# Mutations in a nanobody against a DUF4345 domain-containing protein

Target, a DUF4345 domain-containing protein: MRASTVARLQGVFNIVGGLWPLVHMRSFESVLGPKTDRWLVYTVAGLMVSIGGSQLSAASQETTARHARFVGAGAASTFAAIDVIYVMRRRISRMYLLDALMEAGWLAAWAVSARRSIR

Starting nanobody, numbered sequentially along the chain: QVQLQESGGGSVQAGGSLKLSCAASGRTSSIFRFGWFRQAPGQDREFVATIISIFDTDYADSVKGRFTISRDNAKNTGYLQMNSLKPEDTAVYYCAADLEGDYYSPTDFAYWGQGTQVTVSS

Modelled complex:
């Protein structure tokens, strides 16, 4: 999978995921559970949109798309770890395991992309 | 502080239905999890159901298919719809709740109501 493709697809994923609570917090809470500290949700959501926007901006060329790998893999690993840890600690809804699976998918996509040599 | 007030208990014939309500007051933060438990005379308190979200619920095997747990986040209220009631469902039903950030298990809740009596006659 090309780095530009991974950056574009994950970028859209991050933007959509971040926009969800920013646009309609009620449905976000209905699916993923109520949130006491909504300001933290808004903060993370805004950062997700920013990360996704950066990934889309970088995706136009293969060389710039590789720079999106670090932030993309970093975000995906952070979400996957938090999802698994806090579902296991019973602090967040089990629905977060769906996100953990998708985030693991992004890590796999970046790993496949990294095997590709570019000169 | 959160206070929980159960309502909707009473007497009903076997096969009947009741809907329990649990209103949370005090702190107006989102209630993370509602739970329902019951205790018959001379018995240990028994888990009935819990809800975090519309897709994250759990039920005791003895009530699956007959009881439905739900919540209204705008009202900070949990509900237990009890259908096809049997005499063995006779108990005091307790509402329980956690706030986000509490450590919890199926039976360890931070806040408890005083209970409401449900009696099912044959």
């Amino acid at each position: 999978m090309r780095a530009s493709t991974v950056a574009r697809l994950q970028g859209v994923f991050n933007i959509v995921g971040g926009l969800w609570p920013l646009v309609h917090m009620r449905s976000f809470e209905s699916v993923l559970g109520p949130k006491t500290d909504r300001w933290l949700v808004y903060t993370v959501a805004g950062l997700m949109v920013s990360i996704g926007g950066s990934q889309l901006s970088a995706a136009s060329q293969e060389t710039t798309a590789r720079h999106a790998r670090f932030v993309g893999a970093g975000a995906a690993s952070t979400f996957a770890a938090i999802d698994v840890i806090y579902v296991m600690r019973r602090r967040i809804s089990r629905m977060y395991l769906l996100d953990a699976l998708m985030e693991a998918g992004w890590l796999a996509a970046w790993a496949v992309s990294a095997r590709r040599s570019i000169r | 502080q959160v206070q929980l007030q159960e309502s909707g208990g009473g007497s009903v014939q076997a096969g009947g239905s009741l809907k329990l309500s649990c209103a949370a007051s005090g702190r107006t933060s989102s209630i993370f999890r509602f739970g329902w438990f019951r205790q018959a005379p001379g018995q240990d308190r028994e888990f009935v159901a819990t809800i975090i979200s519309i897709f994250d619920t759990d039920y005791a095997d003895s009530v699956k298919g007959r009881f439905t747990i739900s919540r209204d986040n705008a009202k900070n209220t949990g509900y237990l719809q009890m259908n096809s009631l049997k005499p063995e469902d006779t108990a005091v039903y307790y509402c329980a709740a956690d706030l986000e950030g509490d450590y919890y298990s199926p039976t360890d809740f931070a806040y408890w109501g005083q209970g409401t009596q449900v009696t099912v006659s044959s």

All structures and binding effects described here are computed predictions, not experimental measurements.

## I54G

I54G in CDR2 leaves predicted binding about the same. The binder's I54 shares a backbone-to-backbone hydrogen bond with target S30, whereas glycine only grazes that residue. The isoleucine side chain therefore seems to contribute little here. The starting design remains the current lead.

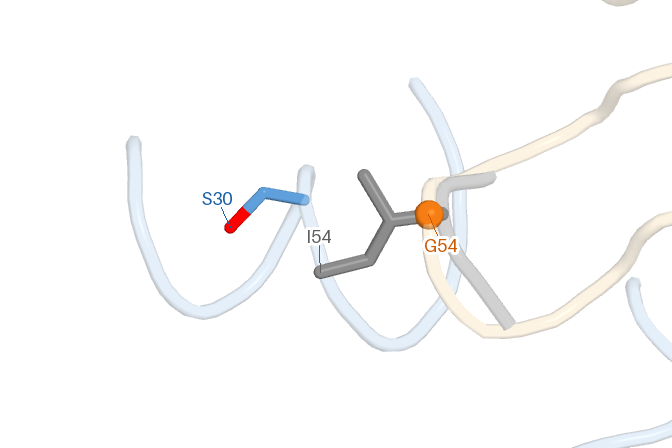
I54G beside target S30, with the old side chain in gray, the new one in orange and the target in blue. Here and below, any dashes link polar atoms that lie close in one sampled model; the text counts only contacts that most of the models share.

## F32L

With F32L in CDR1, predicted binding is weaker. The phenylalanine rests against target R91 and I92, and the leucine design cannot be placed reliably on the target. A broad, flat ring may cover these side chains better than a smaller, branched group.

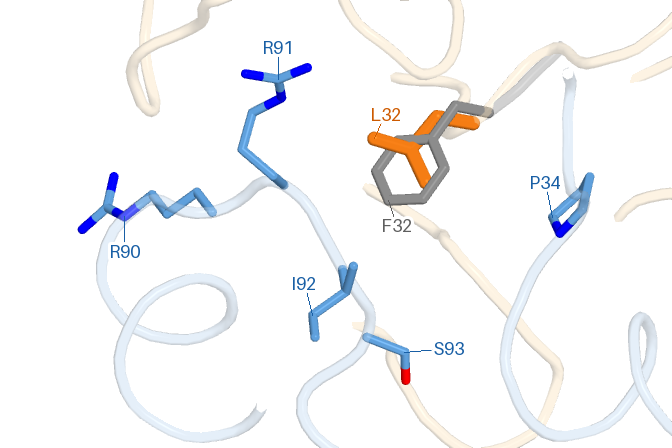
F32L with target P34, R90, R91, I92 and S93.

## D58Q

D58Q in CDR2 makes predicted binding much weaker. The aspartate forms a salt bridge with target R94, while the glutamine design has no dependable binding orientation. Glutamine is polar but neutral, so the lost charge is a likely contributor.

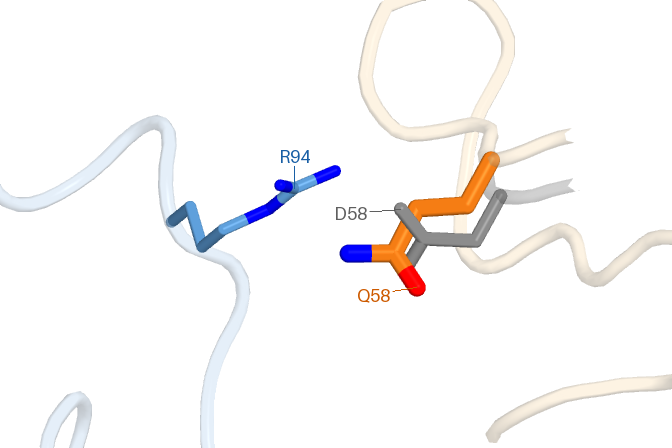
D58Q beside target R94.

## Y104I

Predicted binding is weaker after Y104I in CDR3. The tyrosine lies against target R90, and with isoleucine the nanobody's placement becomes uncertain. An aromatic face probably suits the long arginine side chain better than a compact aliphatic group does.

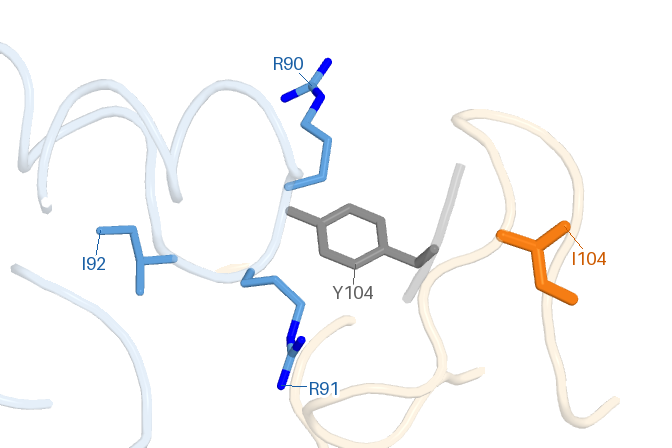
Y104I with target R90, R91 and I92.

## S30L

S30L in the binder's CDR1 gives stronger predicted binding. The serine only brushes target P34, K35 and T36, whereas leucine settles against P34. The gain plausibly comes from pairing a larger nonpolar side chain with the proline ring. This design becomes the current lead.

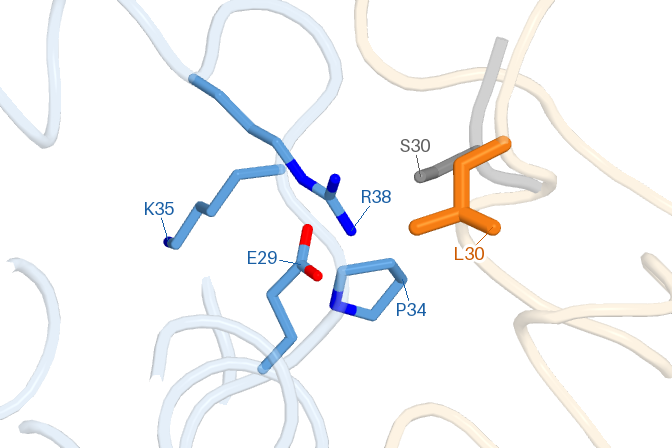
Binder mutation S30L with target E29, P34, K35 and R38.

## D56Y

D56Y in CDR2 leaves predicted binding much weaker than in the current lead. The aspartate hydrogen-bonds to target S93 and to the backbone of target R94, and it also packs against R94 and forms a salt bridge with it. The tyrosine design yields no convincing complex, probably because a bulky neutral ring cannot reproduce this network.

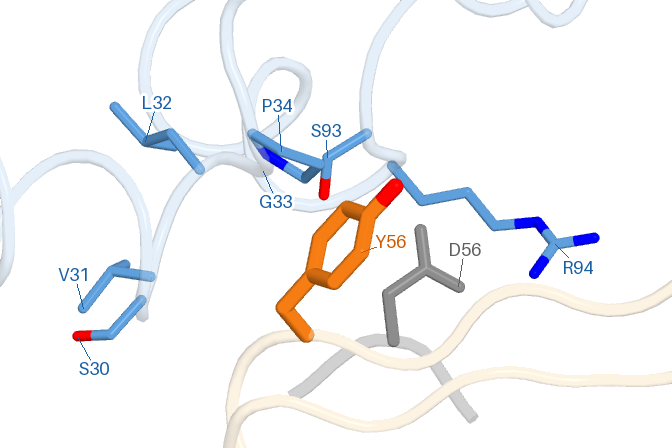
D56Y with target S30 through P34, S93 and R94.

## I31R

With I31R in CDR1, predicted binding is much weaker. The isoleucine makes only glancing contact with target P34, yet the arginine design has no reliable placement. That light contact does not explain so large a loss, although added positive charge may be unwelcome at this arginine-rich site.

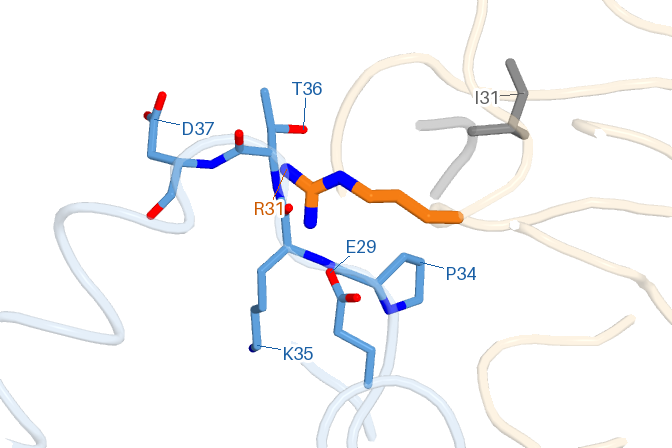
I31R laid onto the earlier design's pose, with target E29 and P34 through D37.

## F55Y, D56S and E100D

Combining F55Y and D56S in CDR2 with E100D in CDR3 makes predicted binding much weaker. In the current lead, F55 sits against target V31 and M95, D56 engages target S93 and R94, and E100 packs against and hydrogen-bonds to target T36. The new design's orientation is uncertain. Losing the D56 salt bridge is a plausible cause, but the mutations' effects cannot be separated.

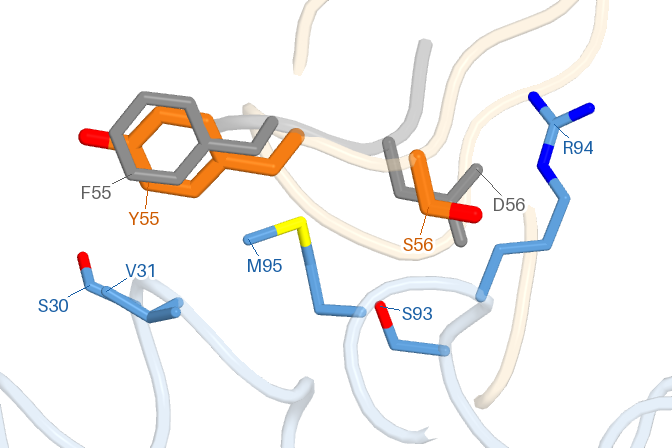
F55Y and D56S with target S30, V31, S93, R94 and M95.

## D58W

D58W in CDR2 results in weaker predicted binding. The salt bridge to target R94 gives way to a faint tryptophan contact, while the backbone of binder T57 gains a hydrogen bond to R94. That bond may help explain why the loss is smaller than with glutamine. Both replacements suggest that negative charge matters here.

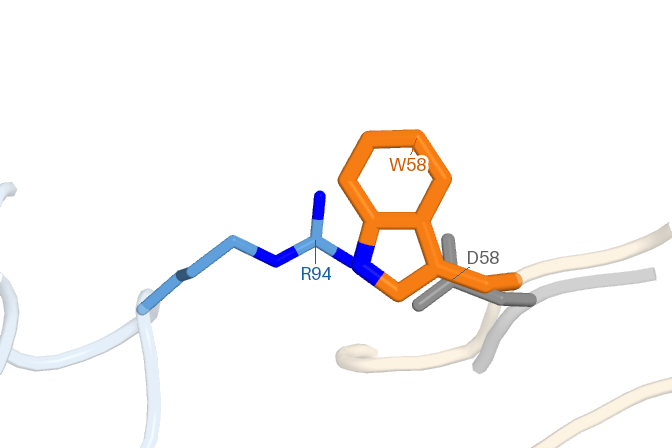
D58W beside target R94.

## D56W

Predicted binding is much weaker with D56W in CDR2. The mutation removes the carboxylate that engages target S93 and R94, and no trustworthy arrangement of the complex emerges. As with tyrosine, a large aromatic group appears to be a poor substitute for a short, charged hydrogen-bond acceptor.

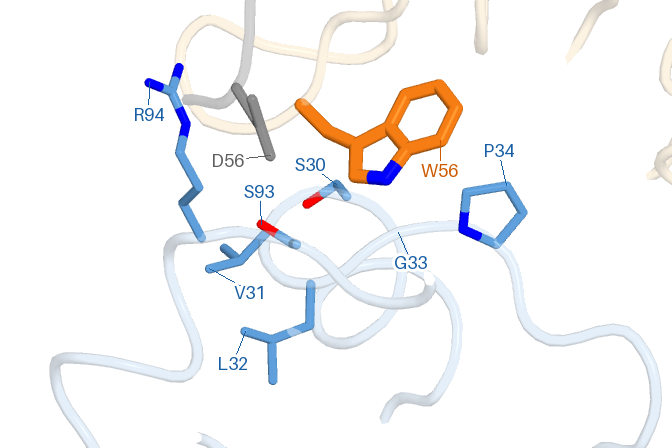
D56W with target S30 through P34, S93 and R94.

## L30W, F32S and E100Y

Together, L30W and F32S in CDR1 and E100Y in CDR3 give much weaker predicted binding. They replace the leucine against target P34, the phenylalanine against target I92 and the glutamate bonded to target T36, and the design cannot be positioned with confidence. The earlier F32L result makes the missing ring a suspect, though either added aromatic could also interfere.

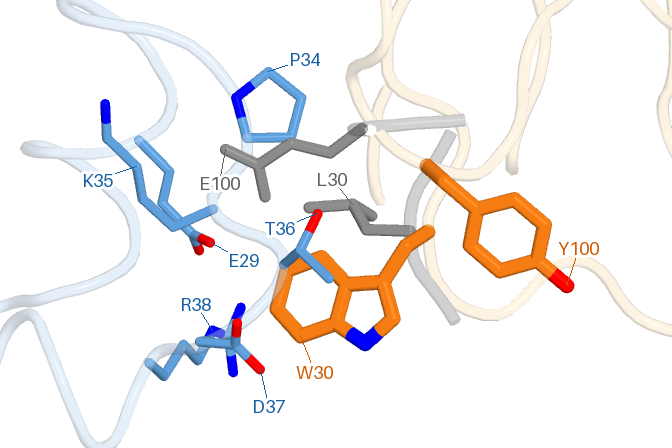
L30W and E100Y with target E29 and P34 through R38.

## Y104W

After Y104W in CDR3, predicted binding is essentially unchanged. Tryptophan keeps the packing against target R90 and adds a hydrogen bond to its backbone, with no evident net benefit. Read alongside Y104I, this suggests that the aromatic surface is what counts. The current lead keeps Y104.

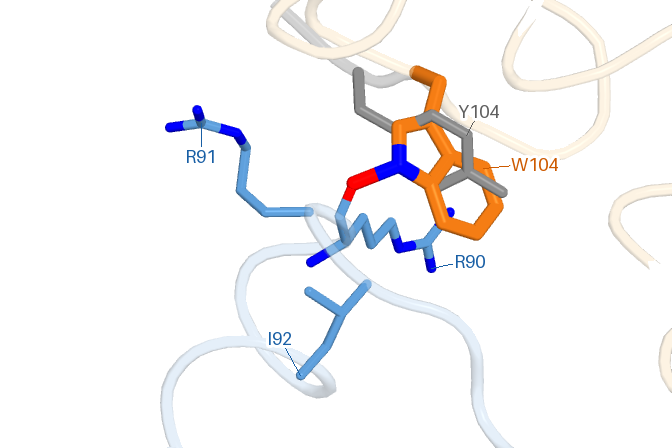
Y104W with target R90, R91 and I92.

## S53A

S53A in CDR2 makes predicted binding much stronger. Serine both touches target V31 and hydrogen-bonds to its backbone. Alanine retains only the packing, and binder F55 also loses its contact with V31. These losses do not explain the gain, though a methyl group may be cheaper to bury beside valine than a hydroxyl. This design, carrying S30L and S53A, becomes the current lead.

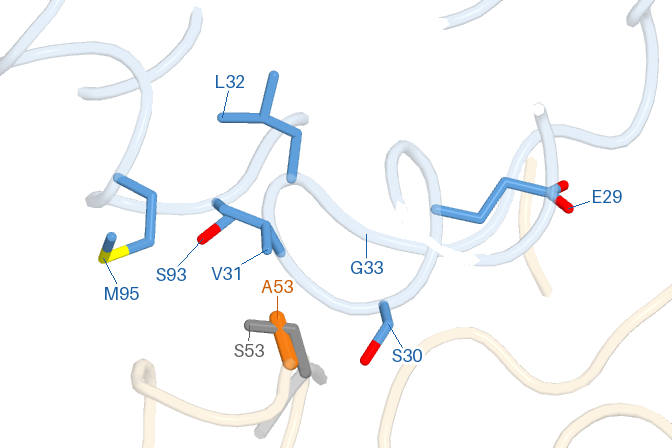
S53A with target E29 through G33, S93 and M95.

## T28S, E100G and D102Y

Predicted binding is stronger when T28S in CDR1 accompanies E100G and D102Y in CDR3. Binder position 28 has no persistent target contact before or after, and position 102 only skims target R90 and R91 with either side chain.

In the current lead, E100 lies against target K35, hydrogen-bonds to target T36 and forms a salt bridge with target R91. Glycine keeps just a light touch on T36, but the backbone of binder G101 gains a hydrogen bond to that residue. Binder F32 also loses a contact with target P34. A more flexible loop may fit better against T36, although no single mutation can take the credit. All three pass into the current lead.

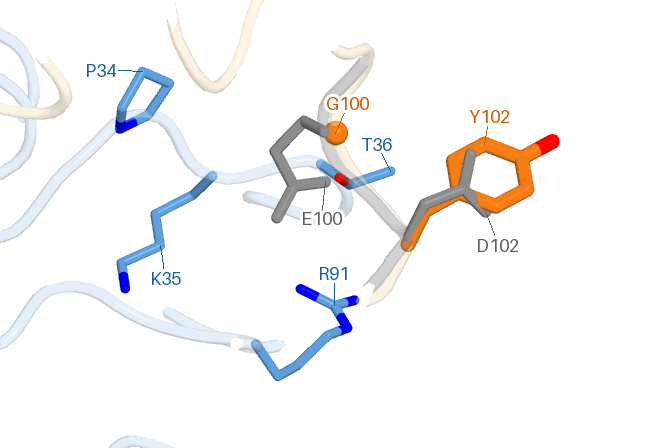
E100G and D102Y with target P34, K35, T36 and R91.

## Y103L

Y103L in CDR3 gives much weaker predicted binding. Tyrosine spans target R89 and R91, while leucine retains only the R91 contact. The ring's reach and flat face are probably needed to engage both arginines, and the current lead keeps Y103.

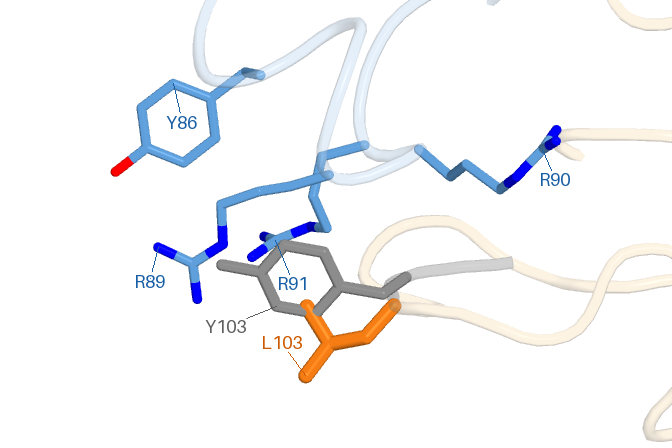
Y103L with target Y86, R89, R90 and R91.

## T28S, S30L, S53A, E100G and D102Y together

The best design overall carries these five mutations. Its predicted binding is much stronger than that of the starting nanobody, and its interface is modelled with confidence.

Its sequence: QVQLQESGGGSVQAGGSLKLSCAASGRSSLIFRFGWFRQAPGQDREFVATIIAIFDTDYADSVKGRFTISRDNAKNTGYLQMNSLKPEDTAVYYCAADLGGYYYSPTDFAYWGQGTQVTVSS

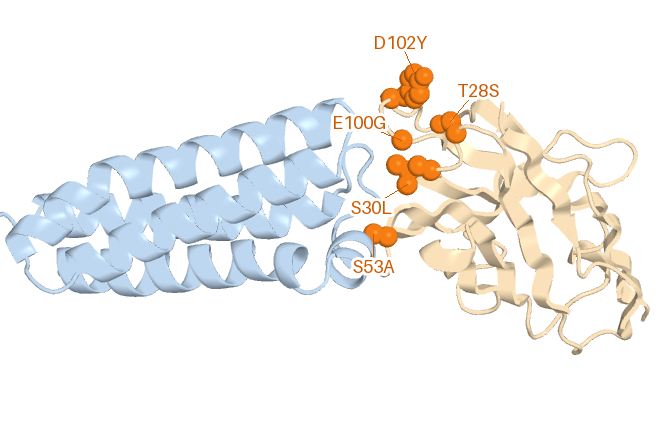
The whole final complex, with the target in pale blue, the binder in pale orange and the side chains that differ from the start as orange spheres.

## What this target wants from a binder

The predictions favor acidic side chains facing target R94. Binder D56 and D58 both form salt bridges with it, supported by hydrogen bonds from D56 and the T57 backbone. The neighboring target stretch from R89 to I92 appears to prefer aromatic rings: binder Y103 against R89 and R91, tyrosine or tryptophan at 104 against R90, and F32 against I92. Binder I52, F55 and P106 add packing against target S93, M95 and R90, respectively, though none is tested alone.

Nonpolar side chains are favored over serine at two binder positions: leucine at 30, against target P34, and a small alanine at 53, near target V31. Binder I54 and G101 hydrogen-bond through their backbones to target S30 and T36, respectively. Position 54 tolerates glycine in the starting design, and position 100 does so alongside T28S and D102Y.

The predictions argue against neutral replacements for binder D56 or D58, aliphatic replacements for the rings at 32, 103 and 104, and arginine at 31. They also caution against judging a mutation by its hydrogen bonds alone, since Y104W adds one with no clear effect while S53A removes one and makes predicted binding much stronger.